# Substitutions in a minibinder against Secreted in xylem 5

The target is Secreted in xylem 5, from leotiomyceta.

Target sequence: MVKFTATLVAALAVFAPAAEAKTCKKSLTYCGYILLQRGNYYDQIRGALSDAGKPNNDPNWINQSRFYCVGGSDGSIRYVDHCSNCKNGGNGHSDFC

Starting minibinder: DTEEEKEERKRNFIKHNLKWIKGQFLKFLAKRGLSSSMTDKEFEKFLKSMSFEDFTAFVNLVVNQ

The two are predicted to dock like this:
């Protein structure tokens, strides 16, 4: 049974891109443009939009969507919604439409 | 942050991430020798029944395993 080998490969693939993600605070929701100011989130934002079936190469969707900071070893973000004008909520607060 | 804004964010998260968060939950259970036969609809109701604070804690728990 090669079950363990496949699991190890999948685990490694899951963690490799997340090594570059940092600085978003767990459980806060961020405008895309705020995440881009905080770090190298461009690929993660496009991935999160793609996972949600949303346009992933439209600057408005990239900048004006909100993303939940999952944190953890992945450093992942997850798509929440799209605002017409996403606003910065300030230190320690989620961003808002 | 109003309670209405919190509930809106929770609902939108669930709408767009149900299968992903269910996957995280099933992994969380599997690490502890447990399983679940909940359907996506049952799991969605489970998540929606939580307060925003409990929902946030649940997401953090299952992701950080």
């Amino acid at each position: 049974m090669v079950k363990f080998t496949a699991t190890l490969v999948a685990a490694l693939a899951v963690f490799a891109p997340a090594a570059e993600a940092k600085t978003c605070k767990k459980s806060l929701t961020y405008c895309g443009y705020i995440l881009l100011q905080r770090g190298n989130y461009y690929d993660q934002i496009r991935g999160a939009l793609s996972d949600a079936g949303k346009p992933n190469n439209d600057p408005n969707w990239i900048n004006q969507s909100r993303f939940y900071c999952v944190g953890g070893s992945d450093g992942s973000i997850r798509y929440v919604d799209h605002c017409s004008n996403c606003k910065n909520g300030g230190n320690g607060h989620s961003d808002f439409c | 942050d109003t309670e209405e804004e919190k509930e809106e964010r929770k609902r939108n998260f669930i709408k767009h991430n149900l299968k992903w968060i269910k996957g995280q939950f099933l992994k969380f259970l599997a690490k502890r020798g447990l399983s679940s036969s909940m359907t996506d609809k049952e799991f969605e109701k489970f998540l929606k029944s939580m307060s925003f604070e409990d929902f946030t804690a649940f997401v953090n728990l299952v992701v950080n395993q």

All structures and binding effects described here are computed predictions, and none has been measured.

## The binder's first and third helices

What does H16Q/N64Q do to the starting design?

Result: A large predicted loss, so the starting design remains the current lead. In that design, His16 in helix 1 rests against target Tyr79 and hydrogen-bonds to the backbone of target Val80, while Asn64 in helix 3 hydrogen-bonds to target Lys26. The mutant cannot be placed reliably. Glutamine lacks histidine's ring and is longer than asparagine, so either substitution could be responsible.

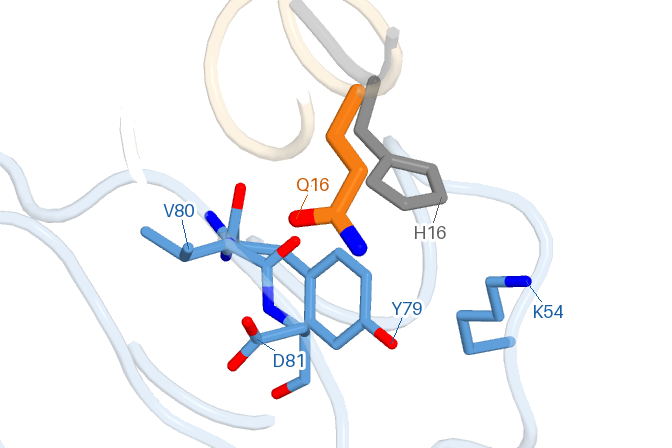
H16Q near target Lys54, Tyr79, Val80 and Asp81, with the mutant laid onto the lead's pose, the old side chain gray, the new one orange and target residues blue. Throughout, dashed lines are the polar contacts of just the one model drawn; the text follows the consensus of the predictions, so the two can differ.

How does V59I fare?

Result: The mutant is expected to be a weaker binder and is set aside. Val59, in the binder's helix 3, lies against target Tyr68. Isoleucine is just as hydrophobic and only one carbon larger, yet it leaves the pose uncertain, which suggests a snug fit against that ring.

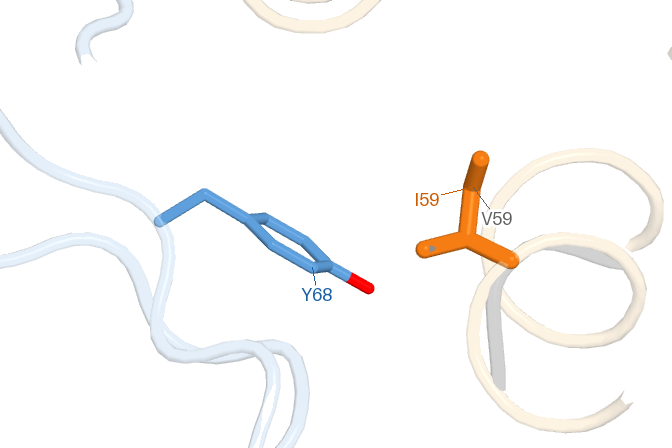
V59I beside target Tyr68, with the mutant overlaid on the lead's pose.

What happens with N12Q/F13W?

Result: Predicted binding is essentially unchanged, and the current lead stays. In its helix 1, Asn12 touches target Val80 and Asp81 and hydrogen-bonds to the aspartate, while Phe13 sits against target Tyr68 and Arg78. The mutant docks differently: Gln12 finds no lasting partner, and Trp13 meets target Leu36 and hydrogen-bonds to target Asn63. The tie therefore does not show that the original site accepts these larger side chains.

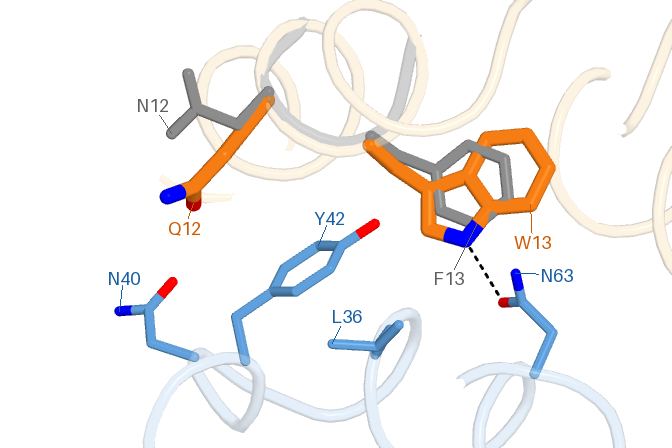
N12Q/F13W near target Leu36, Asn40, Tyr42 and Asn63, with the old binder laid onto the new pose.

What is the effect of F13E/N60Q?

Result: This mutant is expected to be a much weaker binder and is dropped. Glutamate replaces the binder's Phe13 ring with a charge, which probably suits target Tyr68 poorly even with target Arg78 nearby. The binder's Asn60, in helix 3, only grazes target Lys26, Ser27, Tyr68 and Val70. No dependable pose emerges, and the two effects cannot be separated.

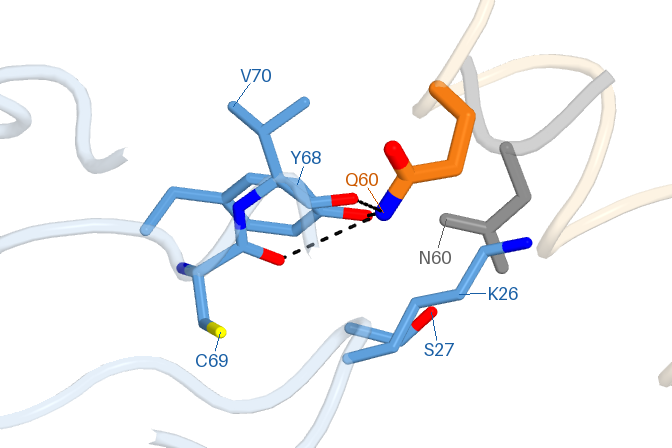
N60Q near target Lys26, Ser27, Tyr68, Cys69 and Val70.

How does D1E/V59I compare with the current lead?

Result: The predicted loss is large, and neither substitution is kept. As before, the mutant with isoleucine in place of Val59, the partner of target Tyr68, has no clear docking position. The binder's Asp1 makes no steady contact with the target, so the contacts do not explain why this pair fares worse than V59I alone.

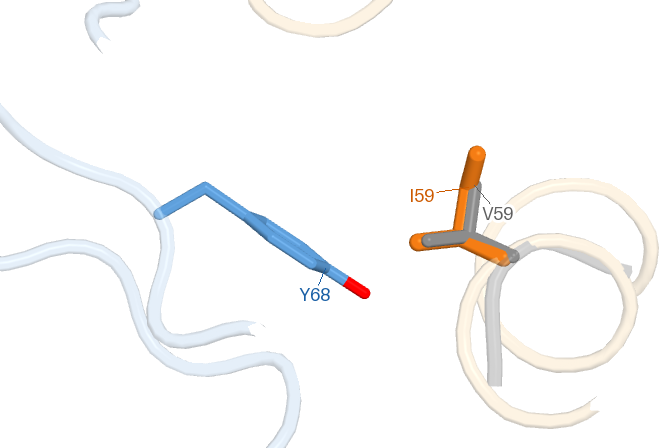
V59I and target Tyr68, with the mutant superimposed on the lead's pose.

What comes of W20F/N60H?

Result: A far weaker binder is expected, so the lead is unchanged. Trp20, in the binder's helix 1, lies against target Val70 and Arg78, and phenylalanine offers them a smaller aromatic face. Histidine also puts a ring where the binder's Asn60 just reaches the target. Either could account for the uncertain pose.

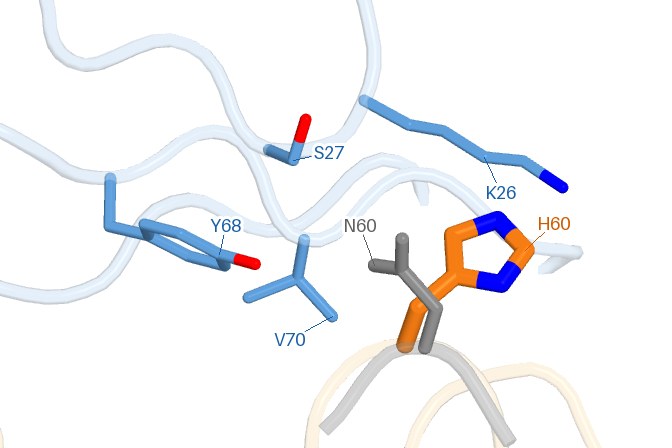
N60H near target Lys26, Ser27, Tyr68 and Val70, with the mutant laid onto the lead's pose.

## Polar positions and the edges of the site

What does R9D/N17V do?

Result: It brings a large predicted loss and is discarded. The binder's Arg9, in helix 1, rests on target Thr29 and Arg66 despite sharing the latter's charge. Aspartate removes that repulsion but has much less reach. Further along the helix, Asn17 hydrogen-bonds to target Arg78 and the backbone of target Tyr79, which valine's side chain cannot do. The mutant has no reliable pose, and the charge reversal cannot be judged separately.

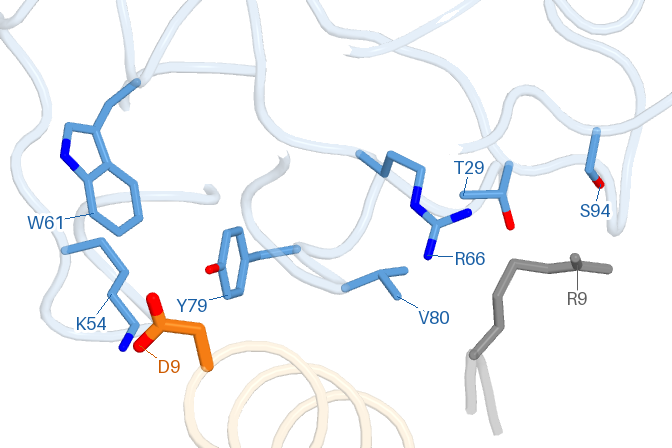
R9D with target Thr29, Lys54, Trp61, Arg66, Tyr79, Val80 and Ser94, the mutant overlaid on the lead's pose.

How does N17T/N60R fare?

Result: The mutant is expected to be a much weaker binder, and the current lead stands. Threonine is polar but shorter than the binder's Asn17, so it may miss the hydrogen bonds to target Arg78 and Tyr79. Arginine at binder position 60 would bring a positive charge near target Lys26. Both explanations are tentative, since no convincing pose is found.

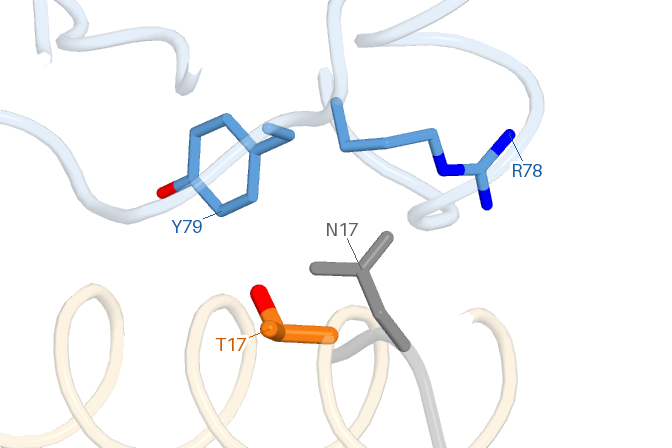
N17T beside target Arg78 and Tyr79, with the mutant placed in the lead's pose.

What follows from T2S/T56V?

Result: A large predicted loss rules this pair out. The binder's Thr2 has no lasting target contact, and its Thr56, in helix 3, merely brushes target Ser27 and Tyr68. Valine keeps threonine's shape while giving up its hydroxyl. Such light contacts do not explain why the docking becomes uncertain.

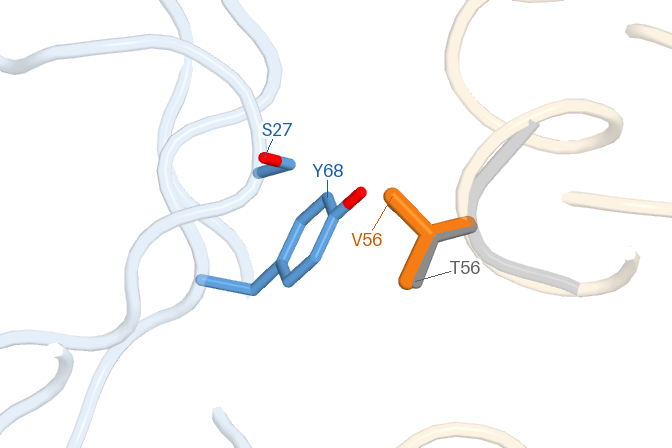
T56V near target Ser27 and Tyr68, with the mutant superimposed on the lead's pose.

What does N60M do by itself?

Result: A much weaker binder is expected, and asparagine stays. The binder's Asn60 only skims target Lys26, Ser27, Tyr68 and Val70, yet methionine here is enough to leave the pose unresolved. A longer, nonpolar side chain seems ill-suited to this partly polar spot.

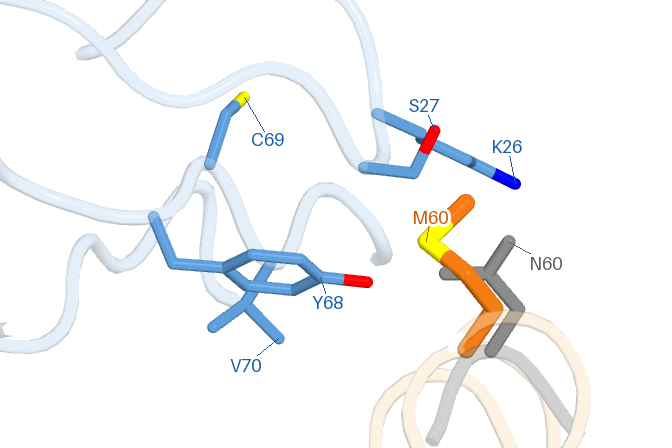
N60M near target Lys26, Ser27, Tyr68, Cys69 and Val70, with the mutant laid onto the lead's pose.

What about N12I?

Result: The predicted loss is large, so the substitution is not adopted. The binder's Asn12 fits against target Val80 and Asp81 and hydrogen-bonds to the latter. Isoleucine cannot make that bond, and the mutant has no dependable pose. With Gln12 also failing to hold this contact, both the length and the polarity of asparagine appear to matter.

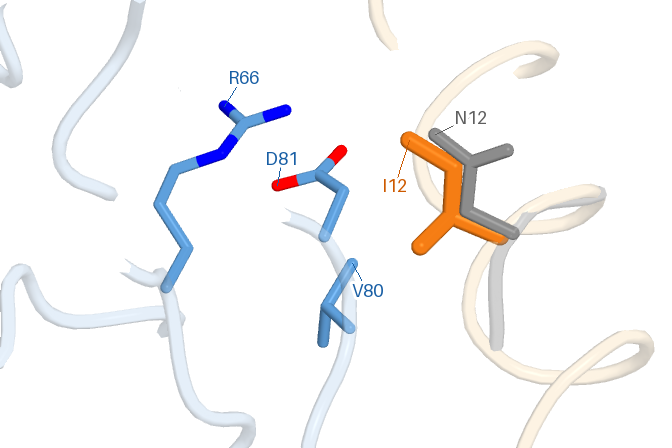
N12I near target Arg66, Val80 and Asp81, with the mutant overlaid on the lead's pose.

## Aromatic positions on helix 1

How does F13W/N60V perform?

Result: It is expected to be a far weaker binder and goes no further. Tryptophan may be too bulky for the place the binder's Phe13 occupies against target Tyr68 and Arg78, as neither Trp13 mutant reliably keeps the original pose. However, valine also removes the amide of the binder's Asn60 near target Lys26, so the cause remains open.

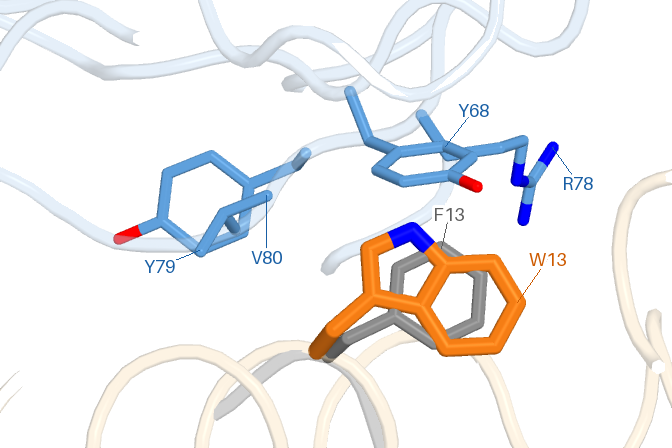
F13W among target Tyr68, Arg78, Tyr79 and Val80, with the mutant placed in the lead's pose.

What happens with F13R/W20M?

Result: This is a large predicted loss, leaving the lead as it is. The binder gives up both rings that flank target Arg78, along with their contacts to target Tyr68 and Val70. Arginine would add a like charge there, and methionine lacks tryptophan's flat face. Together these plausibly explain why no clear pose is found.

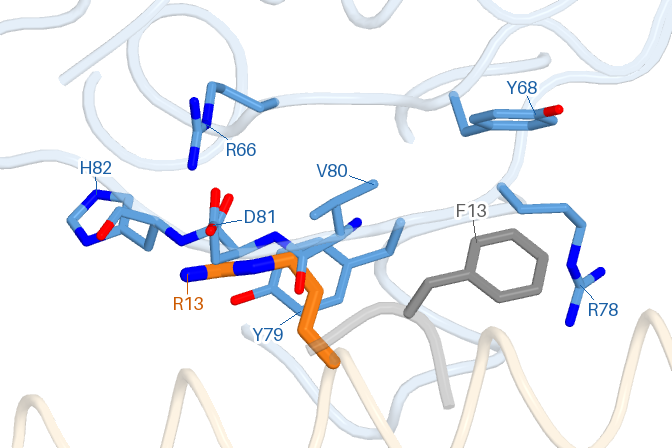
F13R with target Arg66, Tyr68, Arg78, Tyr79, Val80, Asp81 and His82, the mutant laid onto the lead's pose.

## The binder's loop and helix 3

What is the effect of L34K/V62I?

Result: The mutant is expected to be a stronger binder and becomes the current lead. Neither binder position 34, in a loop, nor 62, in helix 3, touches the target steadily before or after. The contacts do not explain the gain, which may come through the binder's own fold and cannot be assigned to either substitution.

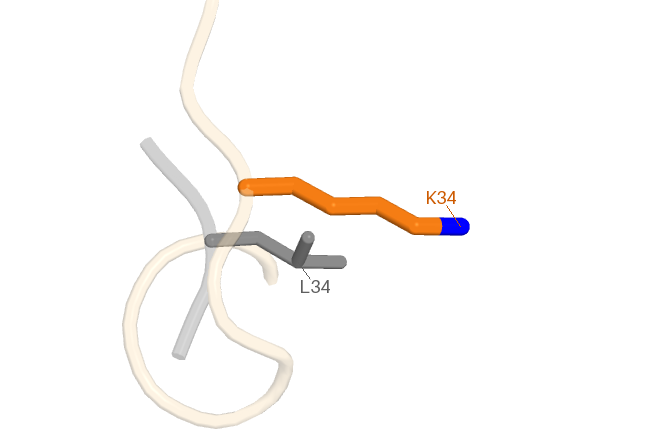
L34K, with no target residue close enough to be drawn.

What does T56L/N60D do to this lead?

Result: It gives a predicted gain, and both substitutions are carried forward. In the preceding lead, the binder's Asn60 rests against target Lys26. Asp60 keeps roughly the same shape and adds a negative charge, forming a salt bridge with that lysine. The binder's Leu56 grazes only target Tyr68, where Thr56 also brushed target Ser27. The salt bridge is the likelier cause, though no mutant isolates it.

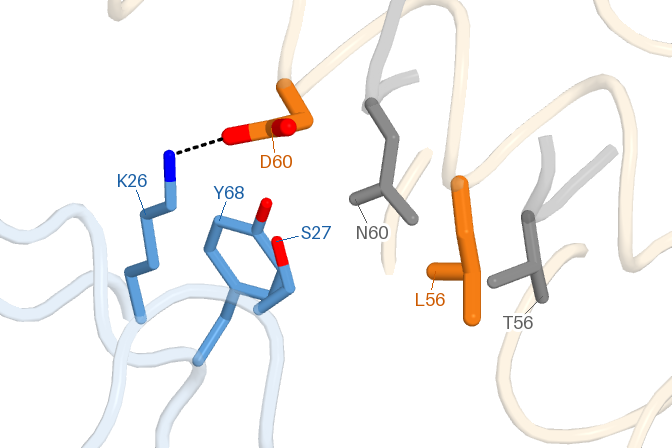
T56L/N60D near target Lys26, Ser27 and Tyr68.

How does L61K fare?

Result: A stronger binder is expected, and this mutant takes over as the current lead. Position 61, in the binder's helix 3, has no steady target contact as either leucine or lysine. However, the binder's Asn64, a turn further on, gains hydrogen bonds to the backbone of target Val70 and Gly72. The effect seems indirect, perhaps a small shift in how the helix end sits.

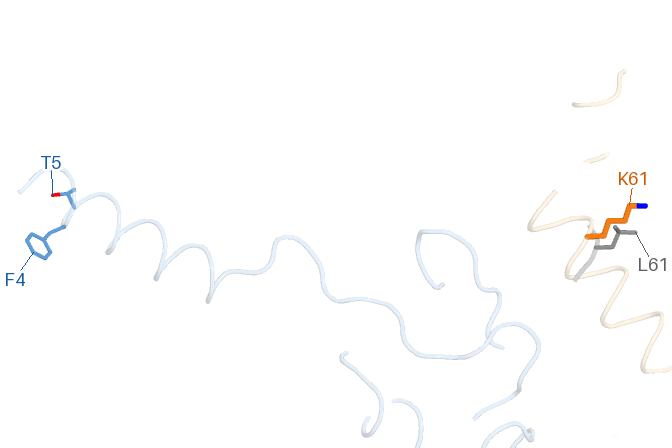
L61K with target Phe4 and Thr5.

What comes of W20F/D60A?

Result: The pair produces a large predicted loss, and the current lead is retained. Alanine at binder position 60 cannot form the salt bridge with target Lys26, and phenylalanine shrinks the ring that the binder's Trp20 lays against target Val70 and Arg78. The pose becomes uncertain, as with the earlier W20F mutant, but both times position 60 changes too.

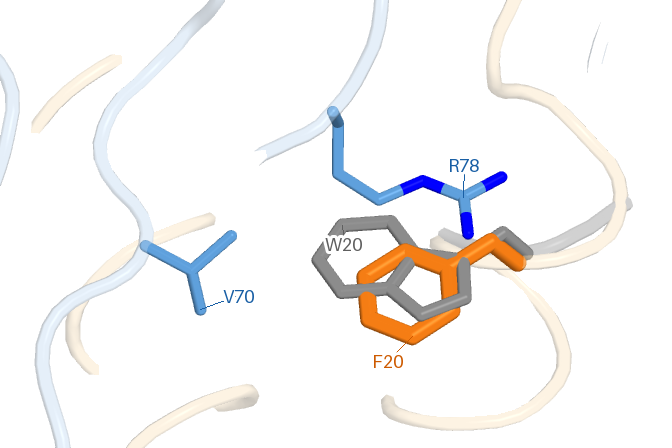
W20F beside target Val70 and Arg78, with the mutant overlaid on the lead's pose.

## What the target wants from a binder

The best design overall carries L34K/T56L/N60D/L61K/V62I. It is expected to be a much stronger binder than the starting design, and its interface is modelled with confidence.

Final sequence: DTEEEKEERKRNFIKHNLKWIKGQFLKFLAKRGKSSSMTDKEFEKFLKSMSFEDFLAFVDKIVNQ

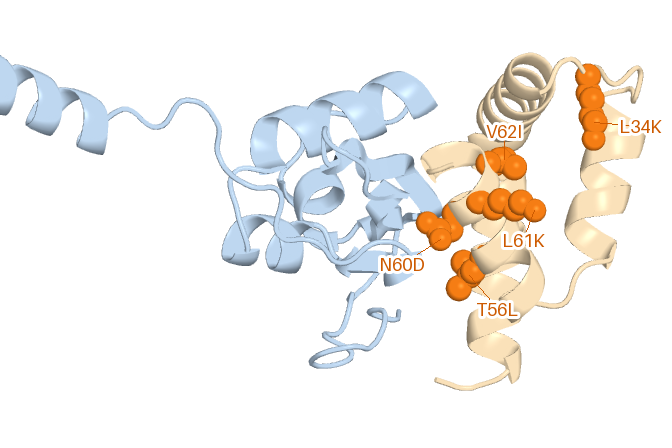
The whole final complex, with the target pale blue, the binder pale orange and the side chains that differ from the start as orange spheres.

The predictions favor two helices lying across the target's strands. On binder helix 1, they favor aromatic rings at Phe13, against target Tyr68, Arg78 and Val80, and at Trp20, against target Val70 and Arg78. Compact polar side chains supply the hydrogen bonds: Asn12 to target Asp81, His16 to the target's Val80 backbone, and Asn17 to target Arg78 and the Tyr79 backbone. The binder's Arg9 rests on target Thr29 and Arg66, and its Glu5 forms a salt bridge with that arginine.

On binder helix 3, the predictions favor small hydrophobic side chains, with Val59 on target Tyr68 and Val63 on target Val70. They also favor a short acid, Asp60, facing target Lys26, and an amide, Asn64, reaching the target backbone at Val70 and Gly72. Positions without steady contact can matter too, as the binder's Lys61 suggests.

The clearest things to avoid in the binder, each a predicted loss on its own, are isoleucine at 12 or 59 and methionine at 60. The predictions also lean against replacing Phe13, His16, Asn17 or Trp20, although that evidence comes only from paired substitutions.